Student: The target is an Armadillo repeat-containing domain-containing protein from Pierini.

Target sequence: MFSSLSYLKKHTPENGTDRESYLSVLVDEYLNSNSVDAKCQVLANLANFAYDPINYVFIRDVGVYDIFLYVIKNEANSQLLHFAAAGICNLCSDPLNVDYLMKHDGVKPLENLLTSTHSETVADVITTFIQIYNNTSISNDSQRPRKSHEQDAVKQVSLHCSQ

Starting minibinder: LSEFRKMSREDAREYLKKLLAPALKRFKDEQKAKGKSTSADDVLAEKIKQQGINFDEESQEILREILEDLE

Modelled complex:
């Protein structure tokens, strides 16, 4: 399986390399920006990439996720916090990104954002916690409906009985 | 927290309800203070739609239960 994964990465490097390089440039622009307005513009752009799952590997690899995490841990500006929370909300539709969040201590800063006065930030954080629950329920290795024939049979019986 | 992974599903569900209920109450109170009928359900539903997020049935039920408890 690891060799297949490495092969797929090699076969998509041109498009992946373009996106990876572009995201790396945006990361550098964020880190080197001198003003909050410039940081907000770059962070909004970075958060927009989190809408498309094809970017998730690059978002983890080039430091975009780490910027979102830094912002929710350390910044007080409501626009920066909003864009970072929105980015994380989009990322957490994927169980690998939920794992990343938990491993990098992102849950507690998100809990703290539940008291934000910015309503879109709070909505993003509520949605993220529901996604964490949703995607942690998948952590048992089996895909819920299709991967275990025996588990499917048990679920069919349970659903029949509960009706 | 890594505690989510250690919790039973029931414990995680109850933790989540307890965590989110104050935030949902604030949404409800803020909509009421703005003088209009937009419910917390409607704000969150629009956010979920805008994000393209697909919640499973358990997650939708959690949100519904929290909103019902806020009555």
């Amino acid at each position: 399986m690891f060799s297949s994964l490495s092969y797929l990465k090699k076969h998509t490097p041109e498009n992946g390399t373009d996106r990876e390089s572009y995201l790396s440039v945006l990361v550098d622009e964020y880190l080197n920006s001198n003003s909050v307005d410039a940081k907000c513009q770059v962070l909004a752009n970075l958060a927009n990439f989190a809408y498309d799952p094809i970017n998730y590997v690059f978002i983890r690899d080039v430091g975009v996720y780490d910027i979102f995490l830094y912002v929710i841990k350390n910044e007080a500006n409501s626009q920066l916090l909003h864009f970072a929370a929105a980015g994380i909300c989009n990322l957490c539709s994927d169980p690998l990104n939920v794992d990343y969040l938990m491993k990098h201590d992102g849950v507690k800063p998100l809990e703290n954002l539940l008291t934000s006065t910015h309503s879109e930030t709070v909505a993003d954080v509520i949605t993220t916690f529901i996604q964490i629950y949703n995607n942690t329920s998948i952590s048992n290795d089996s895909q819920r409906p299709r991967k275990s024939h025996e588990q499917d049979a048990v679920k069919q019986v349970s659903l029949h009985c509960s009706q | 927290l890594s505690e989510f992974r250690k919790m039973s599903r029931e414990d995680a569900r109850e933790y989540l309800k307890k965590l989110l209920a104050p935030a949902l109450k604030r949404f409800k109170d803020e909509q009421k203070a703005k003088g209009k009928s937009t419910s917390a359900d409607d704000v969150l539903a629009e956010k979920i739609k805008q994000q393209g997020i697909n919640f499973d049935e358990e997650s939708q039920e959690i949100l519904r239960e929290i909103l019902e408890d806020l009555e």

All structures and binding effects here are computed from a model's assessment of the interface, not measured.

In the first trial, what is the predicted outcome of K47P? K47, in the binder's second helix, packs against target A123 and forms a salt bridge with D124.

Tutor: Improved binding, making this the current lead. Proline loses the salt bridge and only grazes A123, while the binder repositions and its I53 reaches target T127 and A153. The new placement may explain the gain.

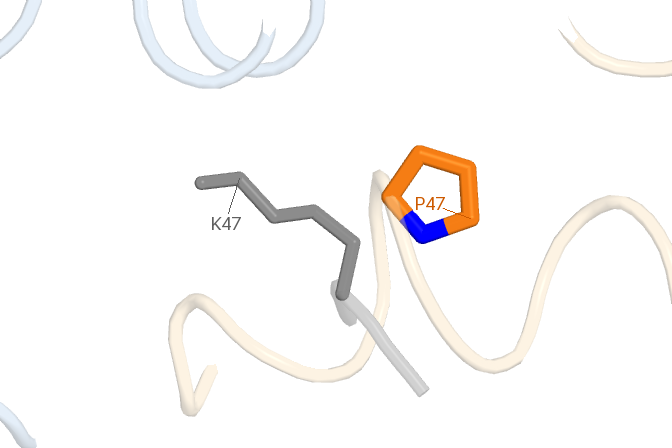
K47P, with the old binder laid onto the new pose and no target residue near enough to draw; close-ups show old side chains gray, new ones orange and target residues blue. Throughout, dashed lines are the polar contacts of just the one model drawn; the discussion ignores those that don't recur across predictions.

Student: Neighboring I48 rests on target A123 and I126. True or false: I48F would cost some binding.

Tutor: False; it gains predicted binding and becomes the current lead. Phenylalanine touches the same pair, perhaps covering this hydrophobic patch more fully.

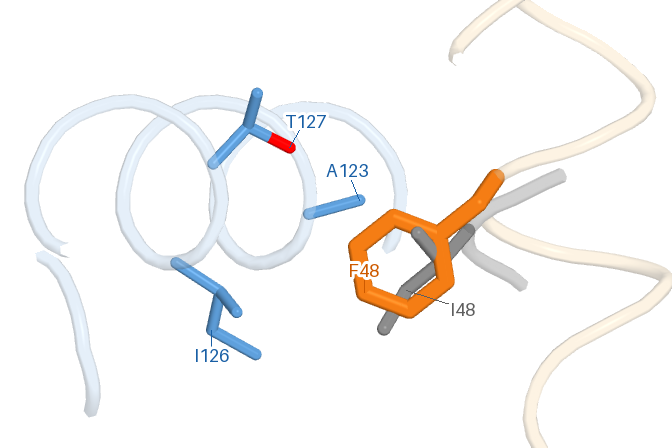
I48F beside target A123, I126 and T127.

Student: A23, in the first helix, lightly touches target L114, V122 and I126. What happens with A23K?

Tutor: Predicted binding gets much weaker. Lysine packs against L114, but binder L20 and L24 lose hydrophobic contacts. A long, charged side chain probably crowds this patch.

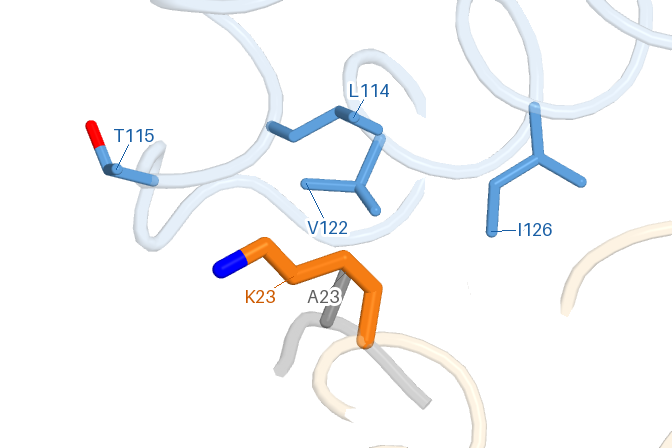
A23K with target L114, T115, V122 and I126.

Student: F48 sits against target A123 and I126. Does F48W damage binding?

Tutor: It does; predicted binding suffers. Tryptophan keeps both contacts and adds hydrogen bonds to T127 and the A123 backbone, so contacts don't explain the loss. The larger ring may fit less comfortably.

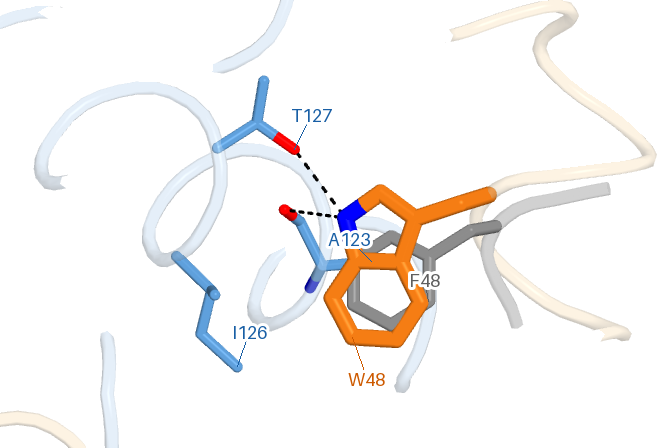
F48W beside target A123, I126 and T127.

Student: Is F27Y/I53M likely to make the binder stickier? First-helix F27 touches target S119 and V122. Loop residue I53 touches target T127 and K155, with a backbone hydrogen bond to V154.

Tutor: No, it is predicted to be less sticky. Tyrosine keeps only S119, and methionine packs against all three of its partners without the backbone bond. Either loss could matter; the mutations aren't separated here.

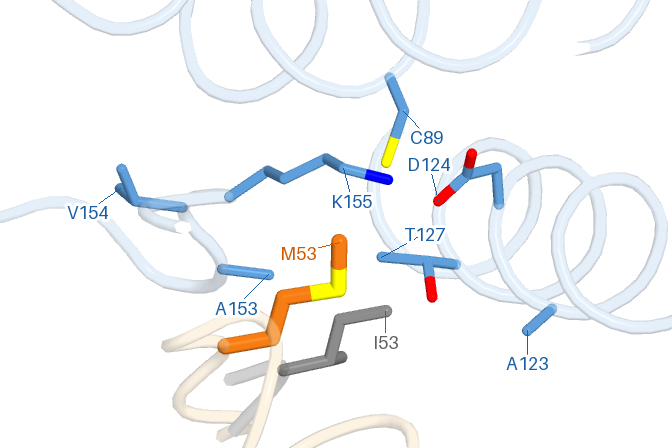
I53M among target residues including T127, V154 and K155.

Student: First-helix R26 packs against target T115 and hydrogen-bonds to the backbone of L114 and S116. Which way does R26Y move binding?

Tutor: Neither way appreciably, by prediction, so the current lead stays. Tyrosine merely brushes target T117, suggesting that arginine's hydrogen bonds are dispensable.

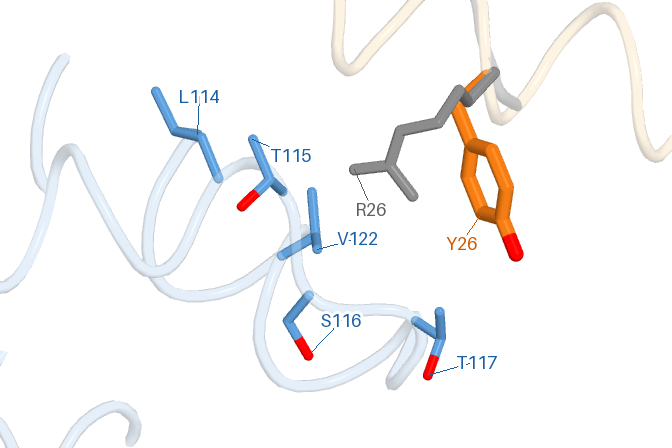
R26Y near target L114, T115, S116 and T117.

Student: How would you characterize F27Y/Q51H? F27 touches target S119 and V122, while second-helix Q51 packs and hydrogen-bonds with target K155 and E120, the latter through its backbone.

Tutor: Greatly improved predicted binding, and both mutations enter the current lead. The pose changes, with Y27 against target S119 and A123, and F48 leaving A123 and I126. H51 packs against target A86, C89 and D124 and hydrogen-bonds to N90 and D124. A compact polar ring plausibly suits that mixed site, though neither mutation can take sole credit.

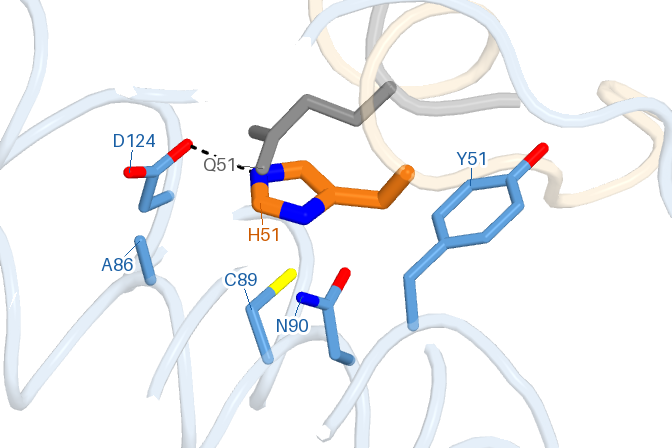
Q51H with target Y51, A86, C89, N90 and D124, the old binder laid onto the new pose.

Student: First-helix L16 lies against target F129 and Y133. True or false: L16Y would cost binding.

Tutor: False; predicted binding is retained, and the current lead stands. Tyrosine adds target I132, but binder F4 loses contacts and R5 loses its salt bridge to target D99. These changes may cancel.

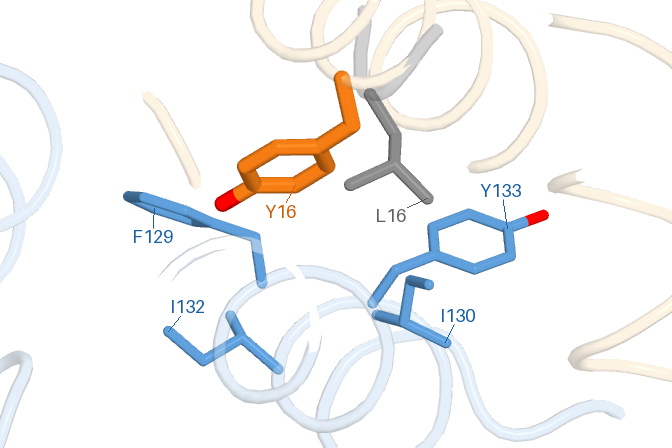
L16Y with target F129, I130, I132 and Y133.

Student: Second-helix L44 packs against target I126. What happens if we go with L44I?

Tutor: Predicted binding drops sharply. Isoleucine makes no lasting contact, the binder shifts, and its E30 loses a hydrogen bond to target S119. Branching closer to the backbone may spoil the fit despite similar hydrophobicity.

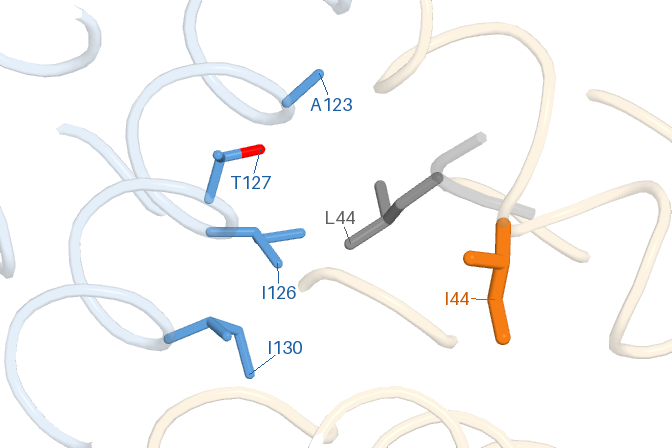
L44I near target A123, I126, T127 and I130.

Student: Does M7Q/L44I damage binding? M7, in the opening loop, has no stable target contact, while L44 touches target I126.

Tutor: It does; predicted binding suffers badly. Neither new residue holds a contact, and the shifted binder loses Y27's packing. L44I alone already causes a large loss, so M7Q needn't be blamed.

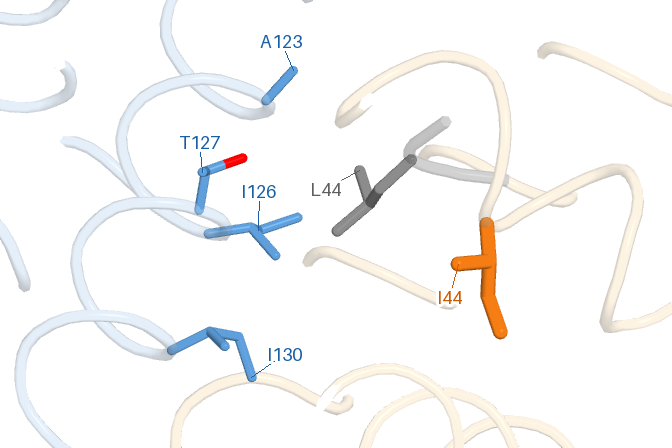
L44I from M7Q/L44I, near target A123, I126, T127 and I130.

Student: H51 packs against target A86, C89 and D124 and hydrogen-bonds to N90 and D124. Is H51R likely to be stickier?

Tutor: No, the prediction is far less sticky. Arginine keeps the N90 bond and forms a salt bridge with D124, but loses A86 and C89 as the pose moves. Histidine's shape seems to matter more than charge pairing.

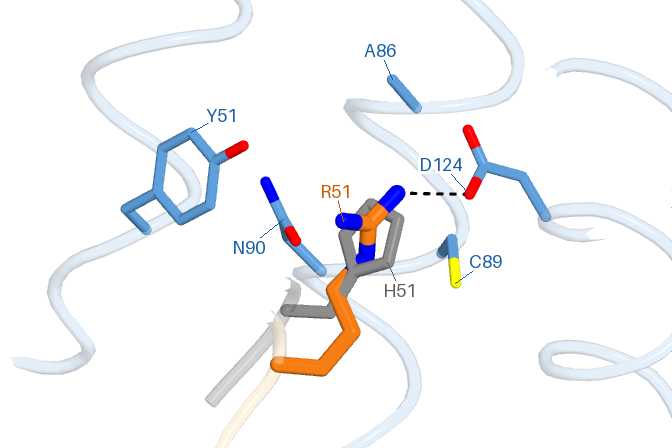
H51R with target Y51, A86, C89, N90 and D124.

Student: First-helix L20 contacts target L114, I126 and F129. In which direction does L20R take binding?

Tutor: Steeply downward, in the prediction. Arginine finds no steady partner and the binder is displaced, probably because burying a charge among these hydrophobic residues is costly.

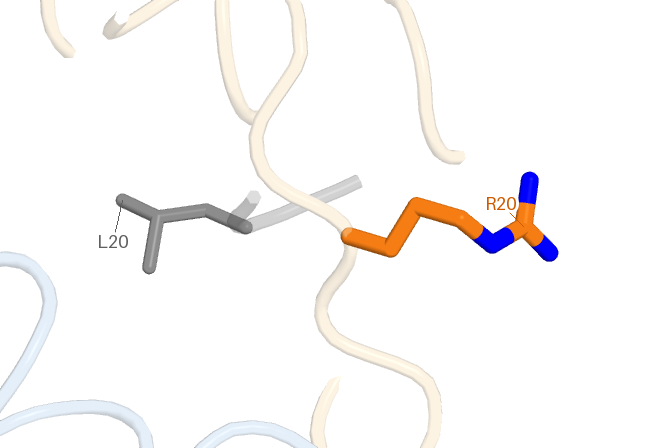
L20R, with the old binder laid onto the new pose and no target residue near enough to draw.

Student: E58, in the third helix, skims target N134 and K147. What is the outcome of E58D?

Tutor: Essentially unchanged predicted binding, so it isn't carried forward. Aspartate forms a salt bridge with target R144, which apparently adds little.

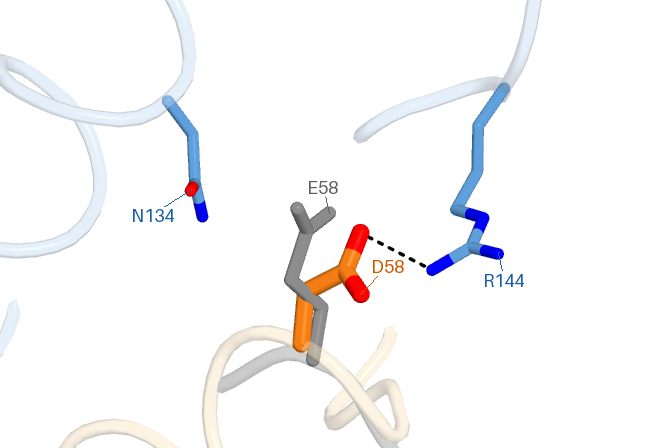
E58D with target N134 and R144.

Student: First-helix Y15 hydrogen-bonds to target E111, and I53 now rests on target Q131. True or false: Y15E/I53R would cost binding.

Tutor: True, much predicted binding is lost. E15 has no steady contact and may be repelled by E111. In the altered pose, R53 touches target C89 and T127 and bonds with N90 and D124, possibly competing with binder H51. Either mutation could be responsible.

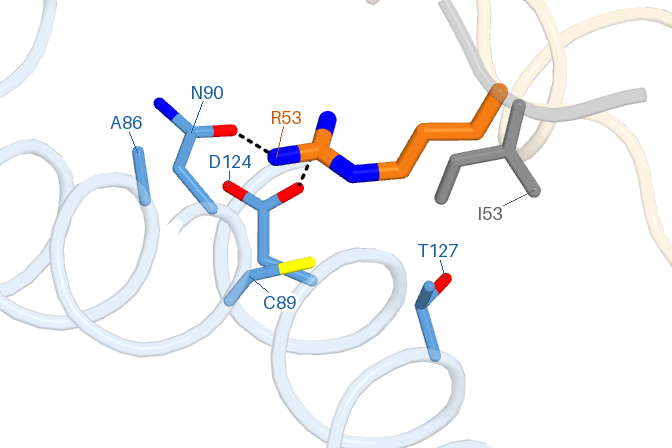
I53R with target A86, C89, N90, D124 and T127, the old binder laid onto the new pose.

Student: G52, in the loop after the second helix, grazes target Y51. What happens with G52V?

Tutor: Predicted binding becomes far weaker. Valine holds no contact, the binder moves, and its Y15 loses the bond to target E111. The loop may need a backbone shape that glycine adopts easily and valine resists.

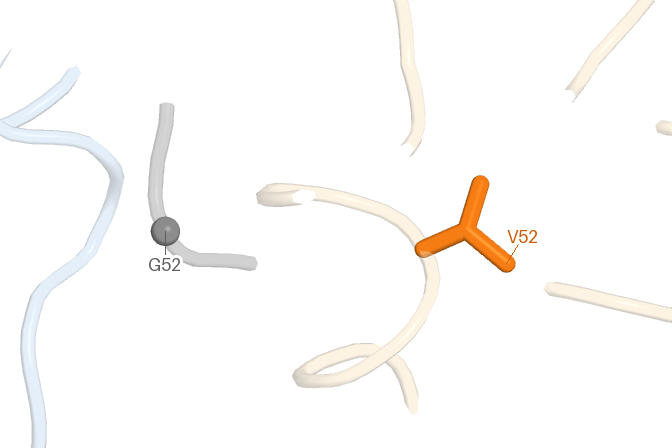
G52V, with the old binder laid onto the new pose and no target residue near enough to draw.

Student: D56, in the same loop, has no lasting target contact. Does D56P damage binding?

Tutor: It does; predicted binding declines. Proline just brushes target N134, while binder L44 loses target I126 and H51 loses its packing on target D124. A stiffer loop may disturb the preceding helix.

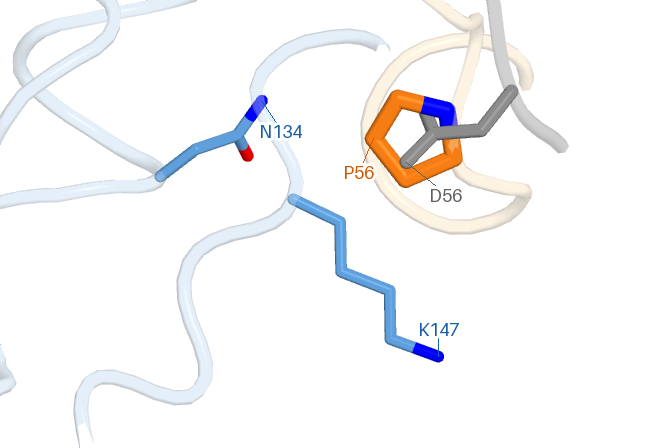
D56P near target N134 and K147.

Student: Which design is best overall?

Tutor: The current lead, F27Y/K47P/I48F/Q51H, with much better predicted binding than the start and a confidently modelled interface.

Final sequence: LSEFRKMSREDAREYLKKLLAPALKRYKDEQKAKGKSTSADDVLAEPFKQHGINFDEESQEILREILEDLE

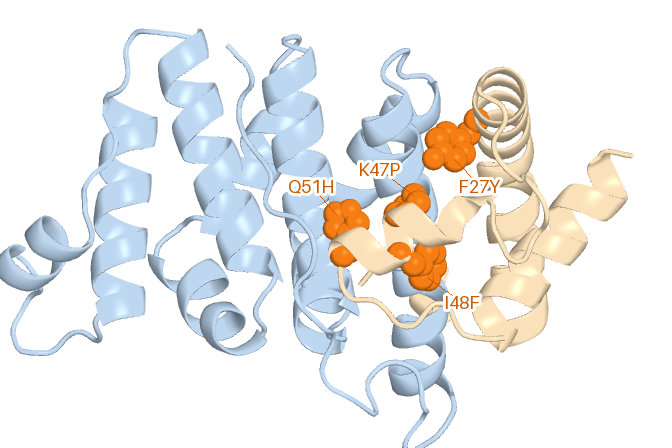
The final complex, with the target pale blue, the binder pale orange and side chains that differ from the start as orange spheres.

Student: What does this target want from a binder?

Tutor: The predictions favor hydrophobic cover for target L114, I126, F129 and Y133, supplied by binder L16, L19, L20 and L44, with small A23 alongside. Position 16 also tolerates tyrosine. They favor proline at 47 and phenylalanine at 48, which ends up against target T127 and I130. Y27 and H51 succeed as a pair, with histidine combining packing and hydrogen bonds around target A86, C89, N90 and D124. Binder positions 26 and 58 appear more forgiving.

The predictions argue against long charged side chains at binder 20, 23 and 51, isoleucine at 44, tryptophan at 48, and restricting the loop with valine at 52 or proline at 56. An added salt bridge or hydrogen bond seems to count for less than preserving the fit.